The target is the dihydrolipoyllysine-residue acetyltransferase component of the pyruvate dehydrogenase complex from Kurthia zopfii, and the binder is a nanobody.

Target sequence: MTFQIKMPRLGLFMKEGKVAEWYKSIGEYVESGETICLVTNGTHFCEIVSNFDGYVCTMVNMDEVTPVQSVIVELDDKPVQMDTAEEYYIEIAPHQFQLITPIAKKMAQKYKIDVSTLIGSGEGGEITKNDVRHVIDQIEAAT

Starting nanobody: DVQLVESGGGLVQPGGSLRLSCAASESISKYPLMAWYRQGPGEQRELVAVILKSGRTEYADSVKGRFTISRDNAKNMVYLLMSNLRPEDTAVYYCNRGDREPWGQGTQVTVSS

This is the structural model for those sequences.
Amino acid sequence: MTFQIKMPRLGLFMKEGKVAEWYKSIGEYVESGETICLVTNGTHFCEIVSNFDGYVCTMVNMDEVTPVQSVIVELDDKPVQMDTAEEYYIEIAPHQFQLITPIAKKMAQKYKIDVSTLIGSGEGGEITKNDVRHVIDQIEAAT
Amino acid sequence: DVQLVESGGGLVQPGGSLRLSCAASESISKYPLMAWYRQGPGEQRELVAVILKSGRTEYADSVKGRFTISRDNAKNMVYLLMSNLRPEDTAVYYCNRGDREPWGQGTQVTVSS
């Protein structure tokens, strides 16, 4: 059974926000009452506390513009198949994950590209093969 | 309840620098953020700078490039280094854990030509 947690409205006229910091990782078990992340609209910050017990299945990219009421994280009460879920994420800092296509992830790992500062051009801020190739081309042109 | 004591304010000329300090009565390392706010004469209190648990920082556009927030978790201190001060930076400055009670008394910064 999948449970969704959505971007809250932090202000009367707020249309969108972002996750400023993640405290949980893909596949990690979350107990009800635990803080999952910190969200912001640029002026207000709010801790997101889970009302569910479950494993983290999906999570939006940190800093990705996310509309109010859009899903920011999904939990499942059954263990996630880590190999499948993990292939679409890359850890950029402790507990800070970035959504990435499997091909882009393999390229970034092969060429040792630091994706922590990349803005993904894909849906939901996903880092794509083209985003990584652009960085590789820039590095090669500079050397 | 945490107690927050701001200090380091004063009167400075335009272009001057000040370093504000905030002493917390308890450990701040577990807070999701610490921030500096300011309130000018007749104005609403506004966010100036934020430092997250991870150490990541964010700034209001009006102070970006001129102000630097930092913290020392071992000493339970938060700092605001203000450079190239302008008359519009005149305000009472407060540190806070994210627009939450309690607030300190703040420290007055006055930039006068």

Residues are numbered sequentially along each chain, not by an antibody scheme. All structures and outcomes here are computed predictions, and none has been checked by experiment.

The starting design sits mainly against the target's strands. In CDR1, P32 rests on target L38 and E47, and L33 on target L38 and F45. In CDR2, V50 meets target F45, L52 lies over target A20 and E21, and S54 hydrogen-bonds to E21. Binder R56, E58 and R100 form salt bridges with target D63, K18 and E47 respectively, while framework L47 touches target T43. This design is the first lead, and each mutant is made from the current lead and compared with it.

## L33Y/L52P

Binder L33 touches target L38 and F45, and binder L52 touches A20 and E21. Following L33Y/L52P, how does predicted binding compare with the current lead?

Result: It is far worse. The mutant has no reliable placement on the target. Tyrosine may crowd the interface and proline may distort CDR2, but their effects cannot be separated.

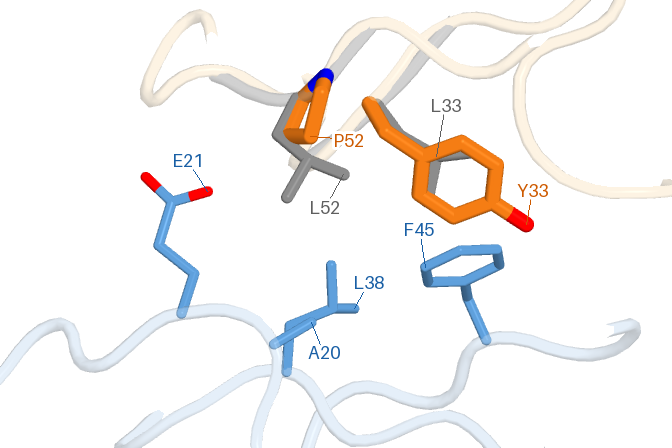
L33Y/L52P laid onto the lead's pose, with old side chains gray, new ones orange and target A20, E21, L38 and F45 blue. Each close-up shows one of several predicted models, with close polar atoms joined by dashes; a bond that most other predictions lack is treated as absent in the text.

## R56S

Binder R56 pairs with target D63 and hydrogen-bonds to the A20 backbone, though it lies near the positive K18. How does R56S alter the modelled interaction?

Result: It is greatly diminished, and the pose becomes uncertain. Serine is short and uncharged, so losing arginine's links probably outweighs any relief from repulsion.

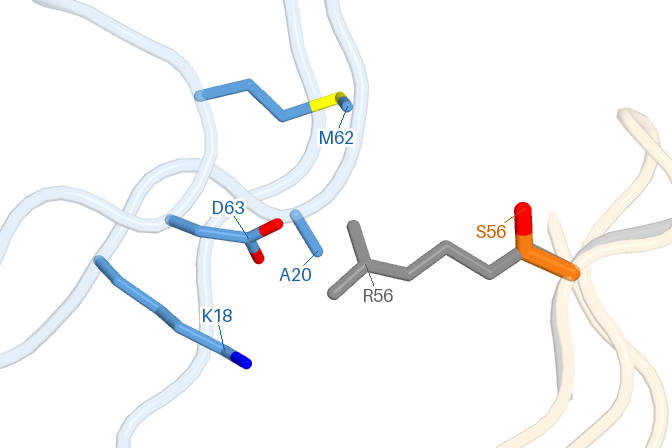
R56S laid onto the lead's pose, with target K18, A20, M62 and D63.

## L52I

Binder L52 covers target A20 and E21. Is predicted binding gained or reduced with L52I?

Result: Sharply reduced, with no dependable binding arrangement. Isoleucine is as large and hydrophobic as leucine but branches nearer the backbone, which suggests that shape matters here.

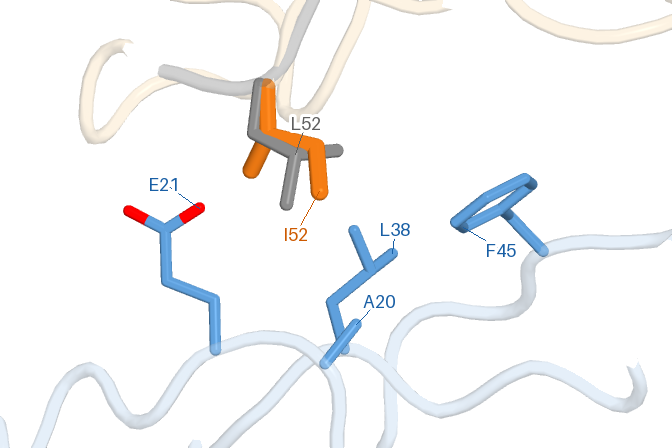
L52I laid onto the lead's pose, with target A20, E21, L38 and F45.

## S54G/R56Q

Binder S54 hydrogen-bonds to target E21 through both backbone and side chain, while R56 links to A20 and D63. Is S54G/R56Q predicted to be beneficial, detrimental or neutral?

Result: Strongly detrimental, with no settled pose. Glycine lacks the hydroxyl and glutamine lacks the charge, and either loss could be responsible.

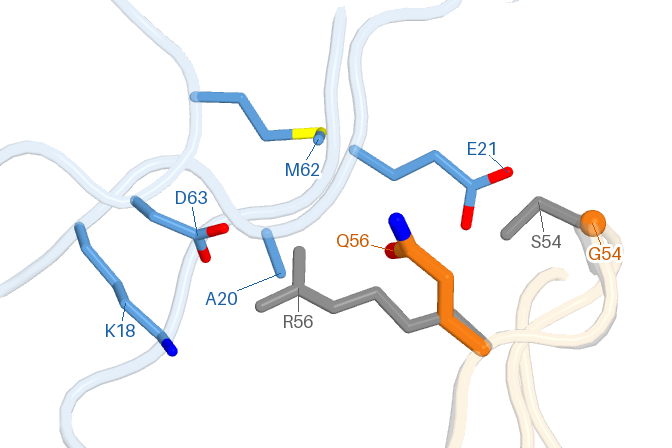
S54G/R56Q laid onto the lead's pose, with target K18, A20, E21, M62 and D63.

## D99Y

Binder D99, in CDR3, only grazes target H44. Would dropping D99Y from the panel mean missing a better binder?

Result: No, predicted binding falls steeply and the placement is unreliable. So faint a contact does not explain the loss, though a bulky ring might disturb CDR3.

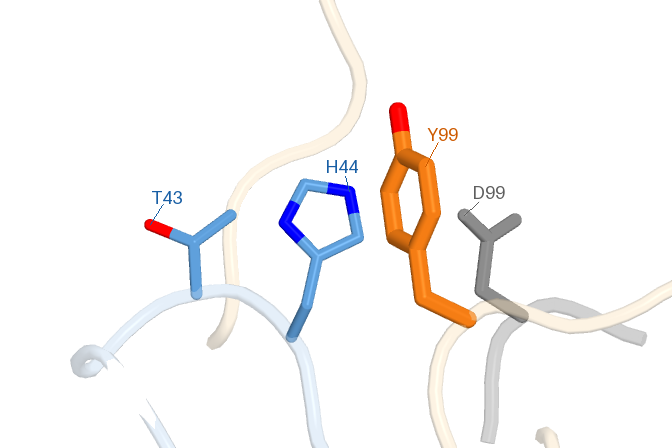
D99Y with target T43 and H44.

## L52T

L52T puts a smaller, polar residue where the binder's leucine meets target A20 and E21. How does its predicted binding compare with the current lead?

Result: It is much worse, and no trustworthy pose emerges. Threonine branches early, like isoleucine, and probably cannot fill the space that leucine does.

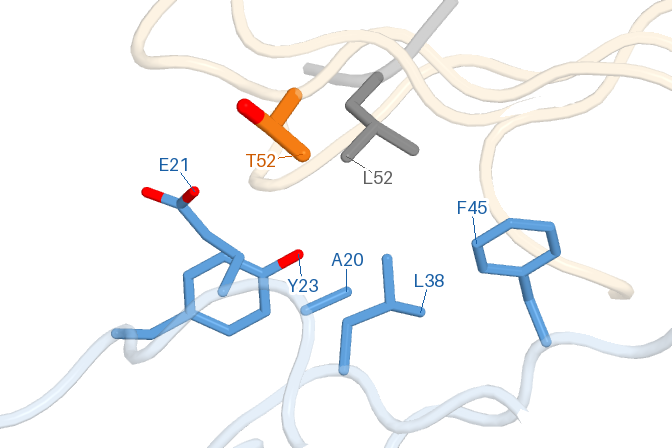
L52T with target A20, E21, Y23, L38 and F45.

## S54D/R56P

Binder S54 bonds to target E21, and R56 to A20 and D63. What does S54D/R56P do to the modelled interaction?

Result: It is severely diminished, leaving the nanobody's position in doubt. Aspartate may repel E21, while proline removes the salt bridge and constrains the backbone. Either or both could account for this.

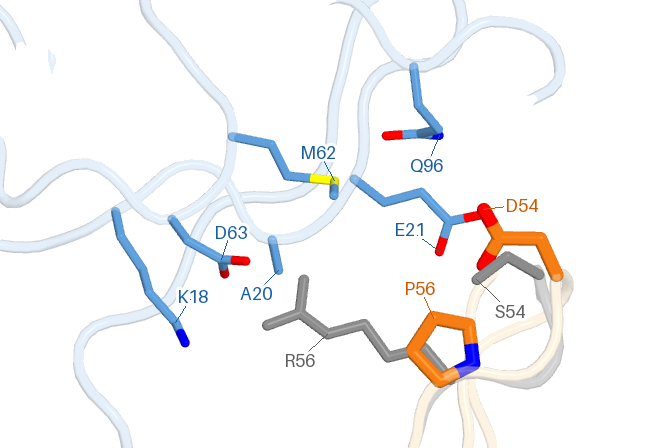
S54D/R56P laid onto the lead's pose, with target K18, A20, E21, M62, D63 and Q96.

## L33I/K53L

Binder L33 lies against target L38 and F45, and K53 brushes E21. Does L33I/K53L raise or reduce predicted binding?

Result: It reduces it greatly, and the mutant cannot be placed with confidence. Isoleucine may fit the hydrophobic patch poorly, or losing a positive charge near E21 may matter.

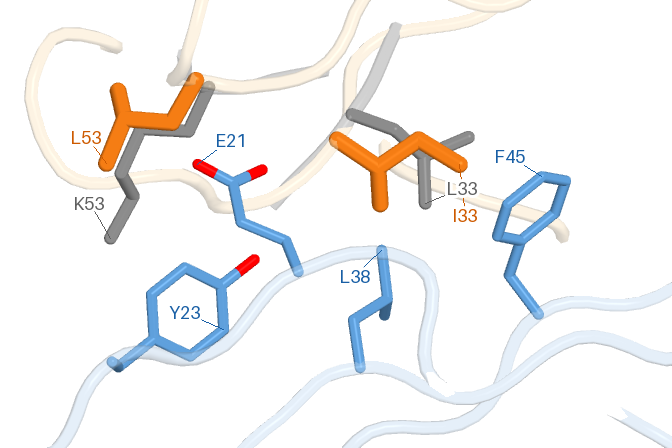
L33I/K53L with target E21, Y23, L38 and F45.

## P32S

Binder P32 rests on target L38 and E47 without hydrogen bonding. Which label fits the prediction for P32S: beneficial, detrimental or neutral?

Result: Beneficial, and this mutant becomes the current lead. S32 keeps both contacts, adds target Y23, and hydrogen-bonds to Y23 and E47. A small residue that can donate hydrogen bonds seems to suit this partly polar spot. Elsewhere, binder E58 no longer sits close to the like-charged target D63 in this model.

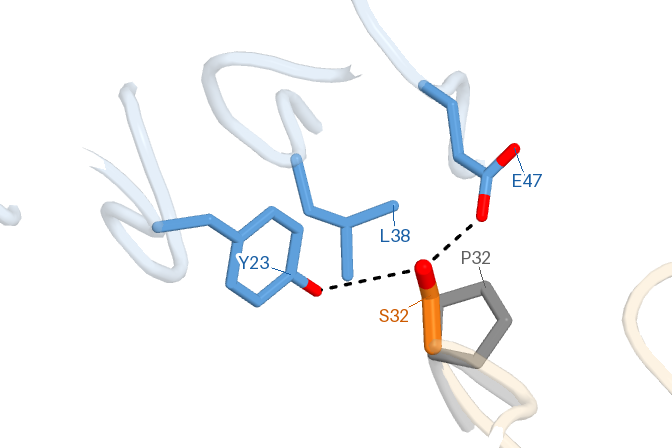
P32S with target Y23, L38 and E47.

## V50A

Binder V50 presses against target F45. Would leaving out V50A mean missing a better binder?

Result: Yes, it is predicted to bind better, and it joins S32 in the current lead. A50 still touches F45, and binder R56 gains contact with target M62. The smaller side chain may let CDR2 settle more closely around the ring.

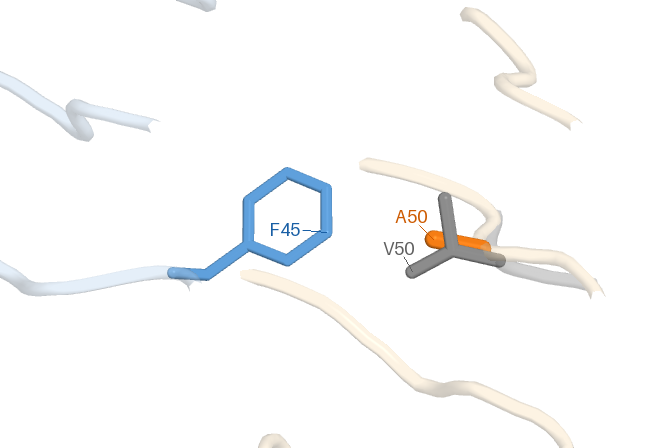
V50A with target F45.

## L33E/L52F

Binder L33 touches target L38 and F45, and L52 now reaches both of these as well as A20 and E21. Following L33E/L52F, how does predicted binding compare with the current lead?

Result: It is far worse, with no convincing pose. A charge against hydrophobic residues is likely costly, and phenylalanine may be too bulky, but neither is tested alone.

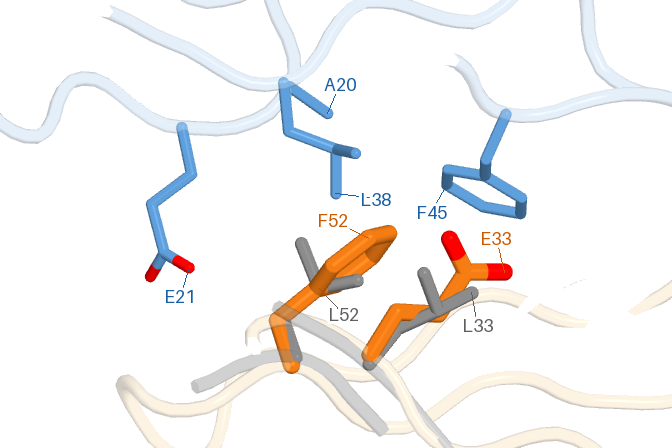
L33E/L52F laid onto the lead's pose, with target A20, E21, L38 and F45.

## S32K

Binder S32 hydrogen-bonds to target Y23 and E47 and touches L38. How does S32K change the modelled interaction?

Result: It is diminished, so serine stays. K32 lies against target Y23, T35 and E47, but loses both hydrogen bonds and the L38 contact, and forms no salt bridge with E47. Binder K53 also loses a backbone hydrogen bond that it makes to target E21 in the lead. Lysine appears too long to use the nearby acid.

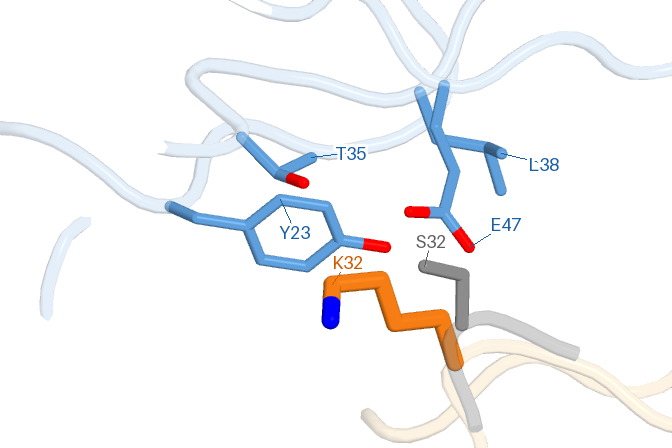
S32K with target Y23, T35, L38 and E47.

## L33D/L52N

Binder L33 and L52 together cover target L38 and F45, with L52 extending to A20 and E21. Is predicted binding gained or reduced with L33D/L52N?

Result: Heavily reduced, and the pose is unresolved. Both replacements roughly keep leucine's branching but are polar, so together they probably forfeit its hydrophobic packing.

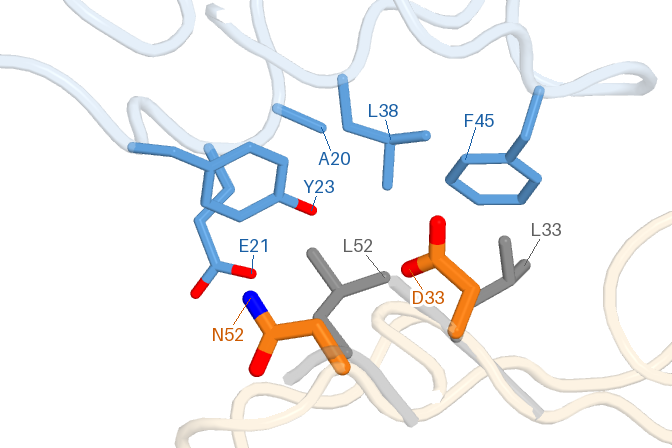
L33D/L52N laid onto the lead's pose, with target A20, E21, Y23, L38 and F45.

## D99E/R100K

Binder D99 hardly reaches target H44, and R100 forms a salt bridge with E47. Is D99E/R100K expected to be beneficial, detrimental or neutral?

Result: Beneficial, and both replacements enter the current lead. E99 lies against H44 and hydrogen-bonds to it, while K100 keeps the E47 salt bridge. Glutamate's extra reach is a plausible reason, although the gain can only be credited to the pair.

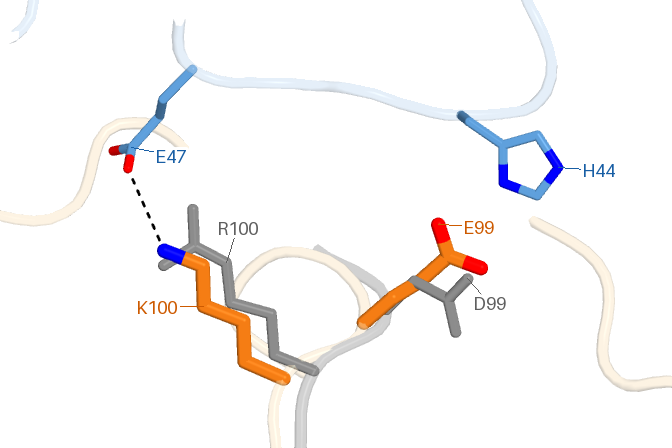
D99E/R100K with target H44 and E47.

## L52S

Binder L52 spans target A20, E21, L38 and F45. Would setting L52S aside mean missing a better binder?

Result: No, predicted binding declines sharply. S52 hydrogen-bonds to E21 and still touches F45, but the nanobody shifts. Binder L47, K53 and R56 gain contacts with target H44, Y23 and A20 respectively. However, binder S32 and L33 both lose target L38, and S32 loses its hydrogen bond to Y23. Leucine seems to hold CDR1 in position as well as supplying its own packing.

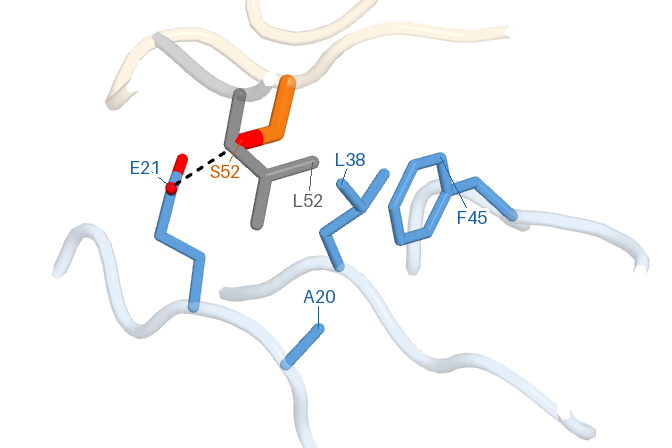
L52S with target A20, E21, L38 and F45.

## S54I

Binder S54 hydrogen-bonds to target E21 through its backbone and its hydroxyl. Following S54I, how does predicted binding compare with the current lead?

Result: It is much worse. I54 touches E21 but makes neither hydrogen bond, and binder R56 loses contact with target M62. A hydrophobic side chain is probably a poor partner for this carboxylate.

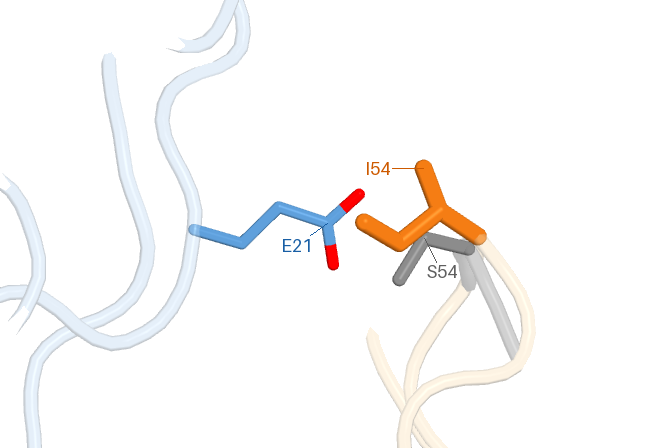
S54I with target E21.

## The final design

The best design overall carries P32S/V50A/D99E/R100K. It is predicted to bind far better than the starting nanobody, and its interface is modelled with confidence.

Final sequence: DVQLVESGGGLVQPGGSLRLSCAASESISKYSLMAWYRQGPGEQRELVAAILKSGRTEYADSVKGRFTISRDNAKNMVYLLMSNLRPEDTAVYYCNRGEKEPWGQGTQVTVSS

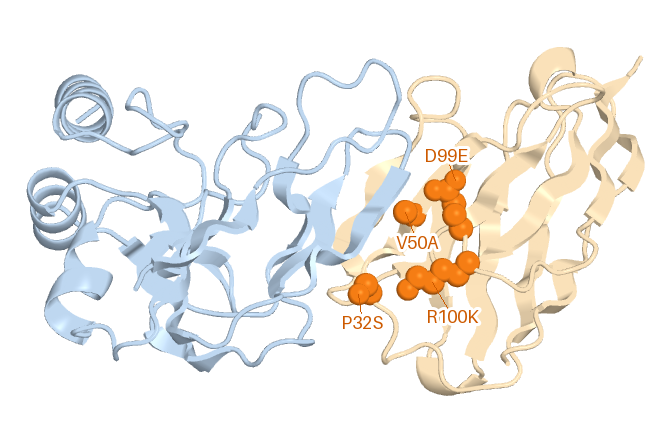
The final complex, with the target pale blue, the binder pale orange and the side chains that differ from the start as orange spheres.

## What this target wants

The predictions favor a closely fitted hydrophobic center over target L38 and F45, supplied by binder L33, A50 and L52, with L47 and E58 also touching F45. Position 52 appears to need leucine, since isoleucine, threonine and serine each fare far worse on their own. Alanine is preferred to valine at 50. Keeping L33 is prudent, though it is only ever replaced alongside another residue.

Around that center, the models favor polar side chains of the right length. These are serine at 32 for target Y23 and E47, serine at 54 for E21, and arginine at 56 for D63 and the A20 backbone. In CDR3 they favor E99 and K100 together, facing target H44 and E47. Binder E58 pairs with target K18 but lies near D63 again in the final model, and no mutant tests it.

The predictions argue against reshaping or shrinking L52, giving up the hydrogen bonds at 54 or the arginine at 56, and placing a long lysine at 32 or a bulky tyrosine at 99.